# Side-chain replacements in a nanobody against tRNA pseudouridine synthase A

The target is tRNA pseudouridine synthase A from Bacillota.

Target sequence: MNLKLVIEYDGTDFCGWQLQPGQRSVQGEMENAIAALTGQTVRLHGAGRTDSGVHALAQVANCQLETKIPPGRFAAALNPLLPSDVKVLSAEAVSDSWHARFSAQGKVYVYRLLLSPSPRPLARHRAYRLPPNLDLDAIERALPLFVGRHDFRAFAAKGSSALTTERTITRAELTRRGEQCDLVFSGDGFLYHMVRIIVGDLVSVALGKLTIQDIASALATGYRSRPPVTAPAQGLYLVEVIYDDEPLC

Starting nanobody, numbered sequentially rather than by an antibody scheme: QVQLVESGGGLVQAGGSLRLSCAASGFTISGNDAHWYRQAPGKEREWVAAIFDRNDYTHYADSVKGRFTISRDNAKNTVYLQMNSLKPEDTAVYYCNVEDYRSPEGFKEYWGQGTQVTVSA

Here is the predicted structure of the unmutated complex.
Amino acid sequence: MNLKLVIEYDGTDFCGWQLQPGQRSVQGEMENAIAALTGQTVRLHGAGRTDSGVHALAQVANCQLETKIPPGRFAAALNPLLPSDVKVLSAEAVSDSWHARFSAQGKVYVYRLLLSPSPRPLARHRAYRLPPNLDLDAIERALPLFVGRHDFRAFAAKGSSALTTERTITRAELTRRGEQCDLVFSGDGFLYHMVRIIVGDLVSVALGKLTIQDIASALATGYRSRPPVTAPAQGLYLVEVIYDDEPLC
Amino acid sequence: QVQLVESGGGLVQAGGSLRLSCAASGFTISGNDAHWYRQAPGKEREWVAAIFDRNDYTHYADSVKGRFTISRDNAKNTVYLQMNSLKPEDTAVYYCNVEDYRSPEGFKEYWGQGTQVTVSA
Repeated sequence: MNLKLVIEYDGTDFCGWQLQPGQRSVQGEMENAIAALTGQTVRLHGAGRTDSGVHALAQVANCQLETKIPPGRFAAALNPLLPSDVKVLSAEAVSDSWHARFSAQGKVYVYRLLLSPSPRPLARHRAYRLPPNLDLDAIERALPLFVGRHDFRAFAAKGSSALTTERTITRAELTRRGEQCDLVFSGDGFLYHMVRIIVGDLVSVALGKLTIQDIASALATGYRSRPPVTAPAQGLYLVEVIYDDEPLC
Repeated sequence: QVQLVESGGGLVQAGGSLRLSCAASGFTISGNDAHWYRQAPGKEREWVAAIFDRNDYTHYADSVKGRFTISRDNAKNTVYLQMNSLKPEDTAVYYCNVEDYRSPEGFKEYWGQGTQVTVSA
């Protein structure tokens, strides 16, 4: 059967989602736990590859698996075999042709900022700490530039395997609760490091080190005079993968 | 070669004053944020003060507010901590820290090796 899994993880101690030889990955821990539970070696296909240190509230993956464990009980059976930084939230049987990445309609990311004059131990691995006088109004003015269909080649890191660089961002918003600021991005797909590069530019604008016109030029031309700044991984959360008939959060 | 060197520590009587300096080499203080931390014997390192590049905005821990003043001199590539009305509980090793938000990795910080401040009753 083809099994769809919804997965939460703290990315801090992983080399990312993707299995890599000799390194601890989310995919690796999941596949090891499935093998321990069922005796089967499976290939788990994730909806998105999250980098080292990036978190997920709801990563989605699928695998082909033969088991007498009912899908509705699979999460409860698997979770005791998982390390404390990974958890399956739900499991369901899906059609044999369903694929976590290729069936996806879009994704939602949140990038979390913490405006604080001093380091915050409890947020060290869950937010990007920035000066309390960060120019949030400048971020608000820059965010609309990213909405719509654009060629995002200037917002992709080296090593991208993407065949095309055009993507559509449908939502780019800032929300604030006290010293915490969340940047929300929804879109049909994101290039390698794309959200983190966008956030790097937004922070640079808010620090007075980049202009809004510099961002507009990079979008329009696909070129930069200097390499992009990539915001730290610990602030980024994969919040949702959107499939047919699912409401937007 | 990037280096931060603190100086100006020493022994002082309660109620006295000291000025700490943090000289940078291999990079510039201008354009970056600077902090002072301290670590008393047997305690965790604690944050003391910050000066942020944007508008030279300053912020202080409650325990030092009104007594300590952070400043910088970009021409000398140096950060200062003026410590007035010193108390025995200010006794600690004081560390300079500089934060760079423009690093390709999005964030980088530098630490000095520290300077001892001892306040006698």

All structures and binding outcomes here are computed predictions, and none has been measured experimentally.

## D33E/G106S/F107I

In the starting nanobody, the first parent, D33 of CDR1 grazes target P131. In CDR3, G106 forms backbone hydrogen bonds to target Y128 and T230, and F107 rests against that same tyrosine. The variant is strongly disfavored by the calculation and yields no reliable complex. A side chain at 106 may crowd the close backbone approach, and isoleucine lacks the ring that met target Y128, but the effects cannot be separated.

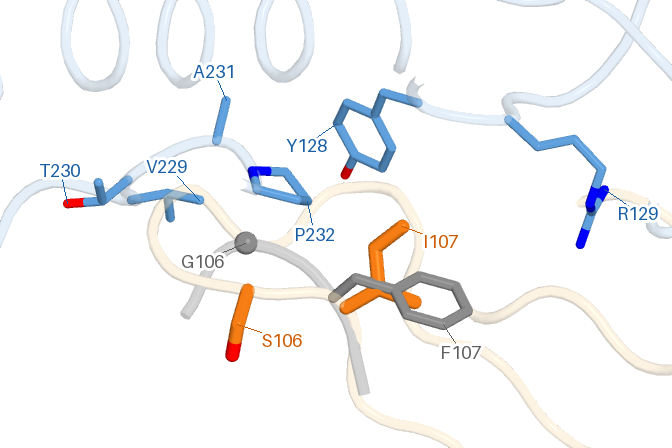
G106S and F107I superimposed on the parent's pose near target Y128 and T230, with old side chains gray, new ones orange and target residues blue. Throughout, dashed lines are the polar contacts of just the one model drawn; the text follows the consensus of the predictions, so the two can differ.

## H35F/G106E

Nanobody H35, in CDR1, lightly contacts target P117 and R129, while G106 supplies the backbone bonds just described. The calculation strongly disfavors this pair, and the binding mode is unresolved. Glutamate may be too large for the glycine site, although the loss of histidine's polar ring could also matter.

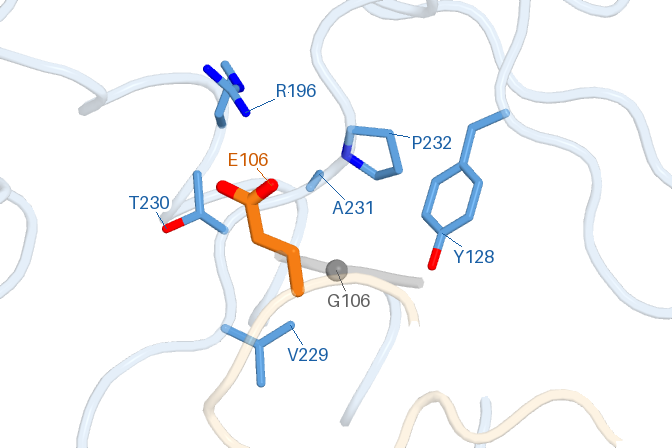
G106E overlaid on the parent's pose beside target Y128, R196 and T230.

## A50V/F52V/Y101D

In CDR2, A50 sits at the edge of target P117, and F52 lies against target P117, P131 and P132. Y101 of CDR3 nestles among target Y128, L130, P131 and L207. Together the replacements are heavily disfavored, leaving no dependable pose. Removing both aromatic rings and placing a carboxylate in a largely nonpolar site probably undermines the hydrophobic center of the interface.

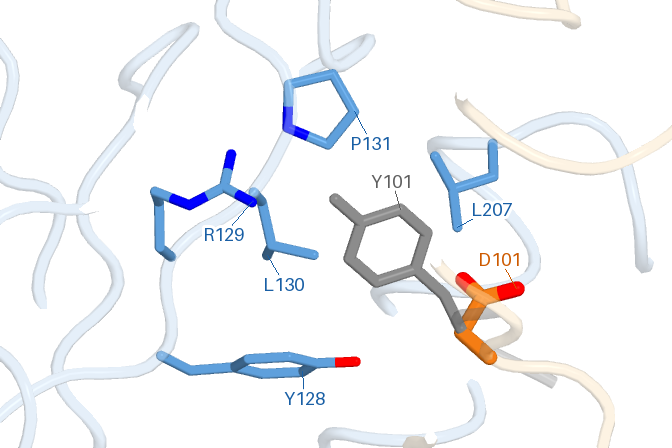
Y101D mapped onto the parent's pose among target Y128, L130, P131 and L207.

## S103T/G106P

Both positions are in CDR3, where S103 brushes target V229 and G106 bonds to target Y128 and T230. This variant is disfavored by a wide margin, and the nanobody cannot be placed with confidence. Proline is the likelier cause, since it restricts the backbone and has no amide hydrogen to donate.

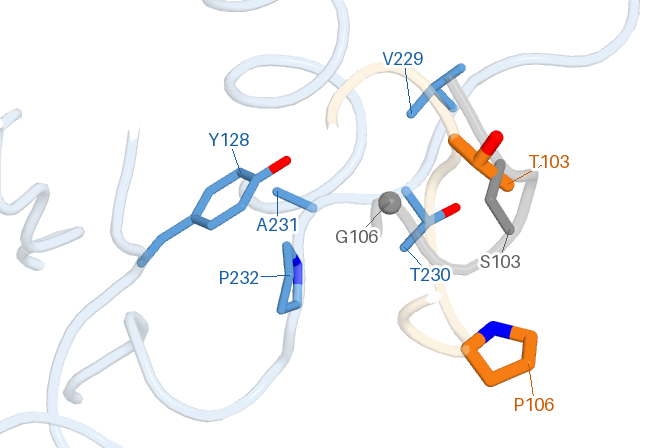
G106P and S103T superimposed on the parent's pose near target Y128, V229 and T230.

## D33A/R102Q

Nanobody D33 has only a marginal contact with target P131, and R102 of CDR3 lies along target K209. The calculation favors the variant, which becomes the parent. A33 makes no persistent target contact, and Q102 remains against the lysine. Elsewhere, nanobody W47 loses contact with target P117, and nanobody D53 loses its salt bridge to target K209. The gain may come from removing a positive charge beside that lysine, or an acid near a nonpolar surface.

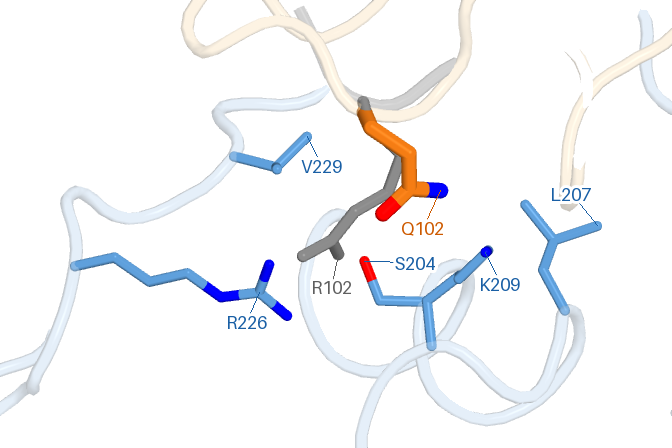
R102Q with target S204, L207, K209, R226 and V229.

## S30W/G31V/F107N

In CDR1, the S30 backbone hydrogen-bonds to target K209, and G31 skims target L207 and K209. F107 of CDR3 covers target Y128. The combination is strongly disfavored, with no credible complex to inspect. Added bulk could obstruct the approach of CDR1, and asparagine is a small, polar substitute for a phenyl ring.

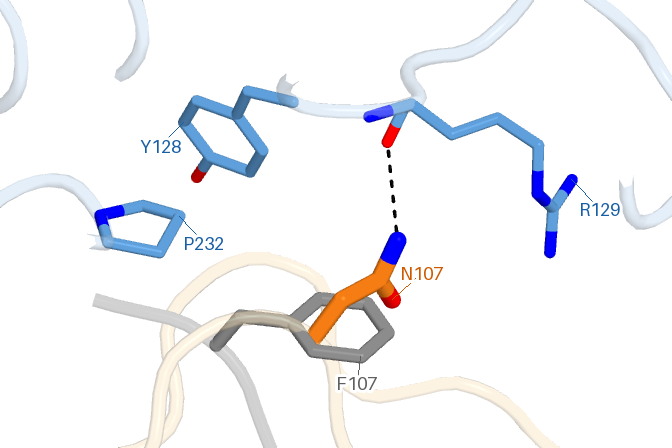
F107N beside target Y128, R129 and P232.

## A33D/R54P/Q102L

Nanobody A33 has no lasting target contact, and Q102 leans on target K209. R54 of CDR2 hydrogen-bonds with target N133 and forms a salt bridge with target D135. The calculation weighs heavily against this variant and settles on no pose. Proline cannot reproduce the arginine's polar interactions and may distort CDR2, though the restored aspartate and the nonpolar leucine may share responsibility.

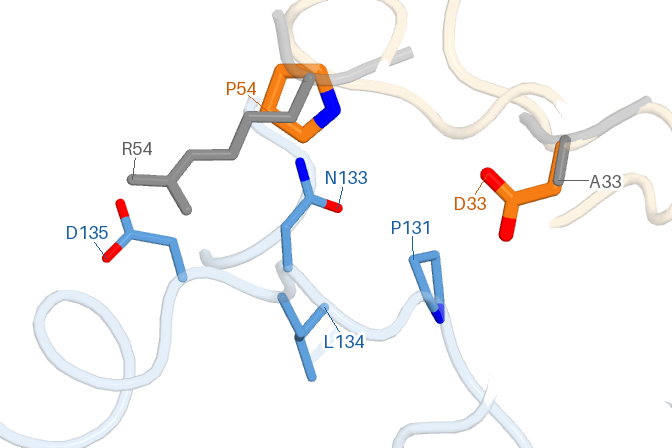
R54P and A33D overlaid on the parent's pose near target P131, N133 and D135.

## R54K/Q102E

These replacements affect nanobody R54, which engages target N133 and D135, and Q102, which adjoins target K209. The variant is disfavored by the calculation. E102 stays against the lysine and gains a hydrogen bond to target S204 and a salt bridge to target R226. K54, however, keeps only its backbone bond to target N133. Lysine apparently cannot stand in for the broad guanidinium group, and that loss may outweigh the new contacts.

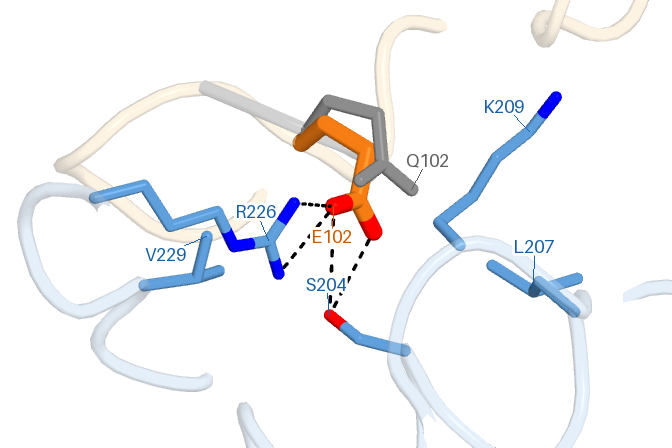
Q102E with target S204, K209 and R226.

## Y101A/S103F

Nanobody Y101 fills the space between target Y128, L130, P131 and L207, whereas S103 only just reaches target V229. The pair is sharply disfavored, and its placement on the target is uncertain. Alanine would leave the tyrosine's site mostly empty, a loss that a ring at 103 seems unable to offset.

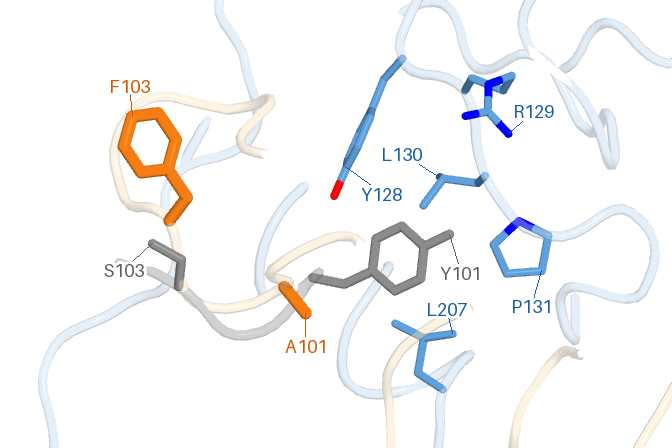
Y101A and S103F mapped onto the parent's pose, with target Y128, L130, P131 and L207.

## G31N/Q102R/E105S

Nanobody G31 lies at the fringe of target L207 and K209, Q102 contacts that lysine, and E105 of CDR3 grazes target T230. The calculation strongly disfavors the variant. A complex is still modelled, in which N31 hydrogen-bonds to target K209, nanobody D53 regains its salt bridge there, and S105 brushes target T230 and P232. R102 bonds to target S204 and lies along K209, but also approaches target R226. Repulsion between these arginines, together with the loss of an acid at 105, plausibly cancels the benefit of the added bonds.

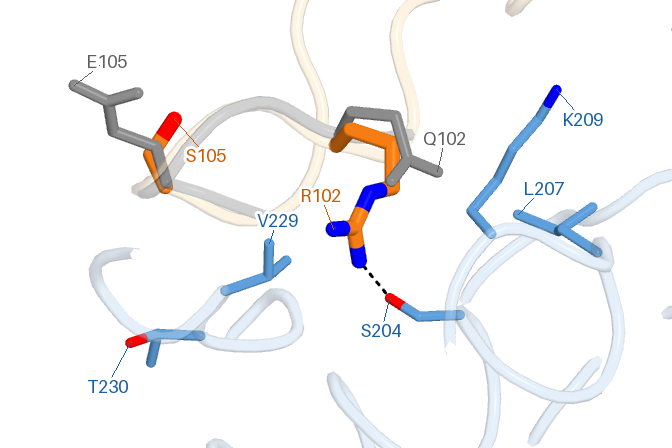
Q102R and E105S with target S204, K209 and T230.

## Y57F/P104R

Y57 of CDR2 rests on target P132 and N133, and P104 of CDR3 makes a main-chain hydrogen bond with target T230. This pair is disfavored by the calculation. F57 preserves the tyrosine's contacts, but R104 touches target P227 and no longer bonds to T230. The salt bridge from nanobody R54 to target D135 also disappears. Proline may hold CDR3 in a shape suited to backbone pairing, although its role is not isolated here.

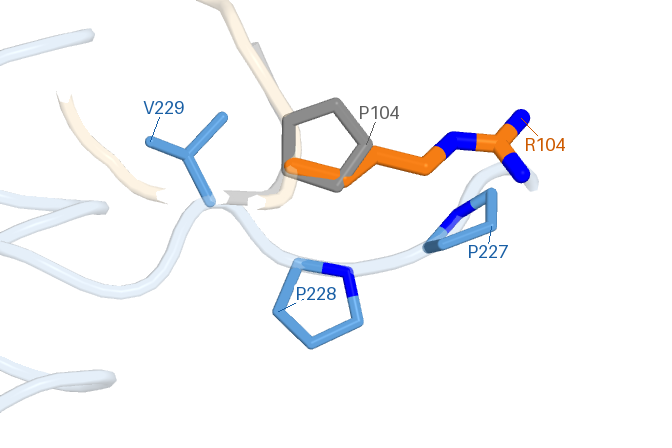
P104R beside target P227, P228 and V229.

## Y57I/Y101D

Nanobody Y57 contacts target P132 and N133, and Y101 occupies the site bordered by target L130 and L207. The result is strongly disfavored, and no trustworthy pose emerges. Y101D has now appeared with different partner replacements and the same outcome, which suggests that the site tolerates a small, charged side chain poorly.

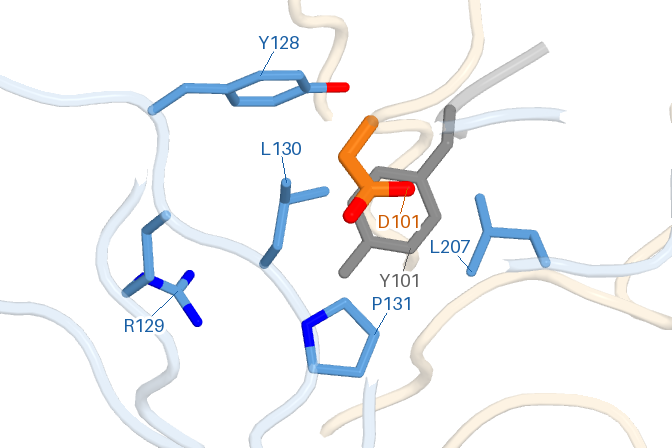
Y101D superimposed on the parent's pose among target Y128, L130, P131 and L207.

## Y57L/Q102S/S103T

In the parent, Y57 spans target P132 and N133, Q102 lies against target K209, and S103 skims target V229. Favored by the calculation, this variant becomes the new parent. L57 retains contact only with target N133, and T103 lightly touches target V229 and T230. S102 now hydrogen-bonds to target K209, as does nanobody N32, while nanobody R54 settles against target N133. A short hydroxyl side chain may help polar groups gather around the lysine. The tolerance of S103T here also points to proline as the problem in S103T/G106P.

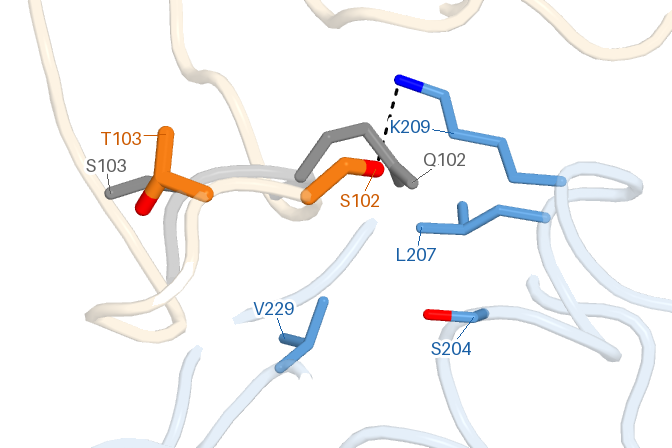
Q102S and S103T with target S204, K209 and V229.

## L57D/S102T

Nanobody L57 touches target N133, and S102 both contacts and hydrogen-bonds to target K209. The calculation favors these replacements, and both are carried forward. D57 keeps the same neighbor, so its contacts explain little. T102 preserves the interactions with the lysine and also rests against target S204, on a helix. Nearby, nanobody D100 gains a salt bridge to target K209, Y101 a backbone bond to target Y128, and P104 a contact with target P227. Threonine's extra methyl group may seat CDR3 more snugly, though a contribution from D57 cannot be excluded.

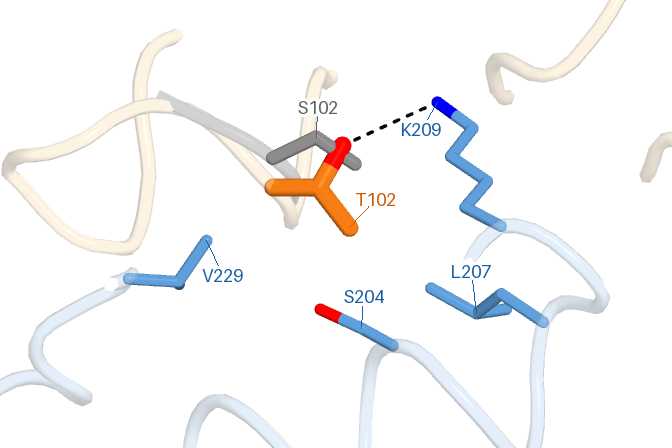
S102T with target S204, L207, K209 and V229.

## H59N/Y101F/T102Y

H59 of CDR2 lies against target P117 and P132. Nanobody Y101 sits among target Y128, L130, P131 and L207, with a backbone bond to Y128, and T102 engages target S204 and K209. The variant is strongly disfavored and gives no well-defined complex, so the parent stands. Tyrosine may be too bulky at 102, and asparagine offers the prolines less surface than histidine. Whether position 101 needs its hydroxyl remains unresolved.

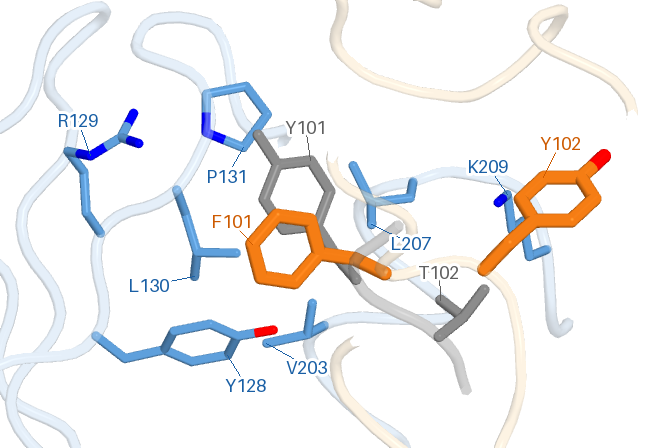
Y101F and T102Y overlaid on the parent's pose near target Y128, L130, L207 and K209.

## The resulting design

The best design overall is the L57D/S102T variant, which differs from the start by D33A/Y57D/R102T/S103T. It is strongly favored over the starting nanobody by the calculation, and its interface is predicted with confidence.

Final sequence: QVQLVESGGGLVQAGGSLRLSCAASGFTISGNAAHWYRQAPGKEREWVAAIFDRNDDTHYADSVKGRFTISRDNAKNTVYLQMNSLKPEDTAVYYCNVEDYTTPEGFKEYWGQGTQVTVSA

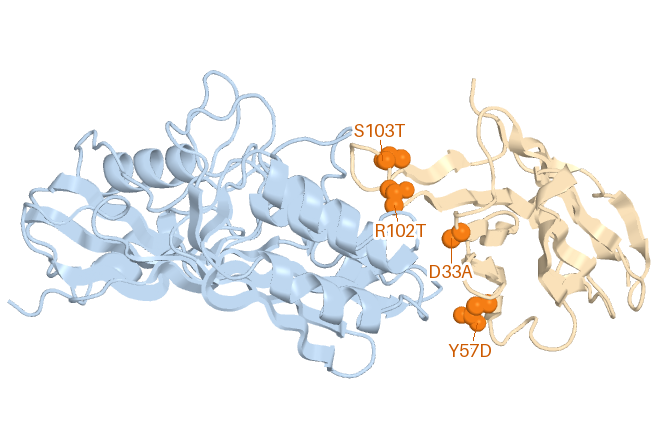
The final complex, with the target pale blue, the nanobody pale orange and side chains that differ from the start as orange spheres.

## What the predictions favor against this target

Because every variant combines replacements, preferences at single positions are inferences. The predictions favor aromatic side chains on the target's proline-rich and nonpolar surfaces. Nanobody Y37, W47, F52 and H59 together cover target P117 to P119, P131 and P132. Nanobody Y101 fills the site between target Y128, L130, P131 and L207, with F107 also against Y128.

Around this core, the favored arrangement keeps nanobody P104 and G106 for backbone pairing with target T230, R54 for target N133 and D135, and E99 for a salt bridge to target R129. Target K209 is best met by polar and acidic partners: the nanobody's G31 backbone, N32, D100 and a short hydroxyl side chain at 102, with threonine in the best design. Nanobody position 33 does well as alanine, and 57 needs no aromatic ring.

The predictions argue against replacing nanobody G106, P104 or R54, shrinking the aromatic residues at 52, 101 and 107, and placing a bulky or positive side chain at 102 beside target K209 and R226.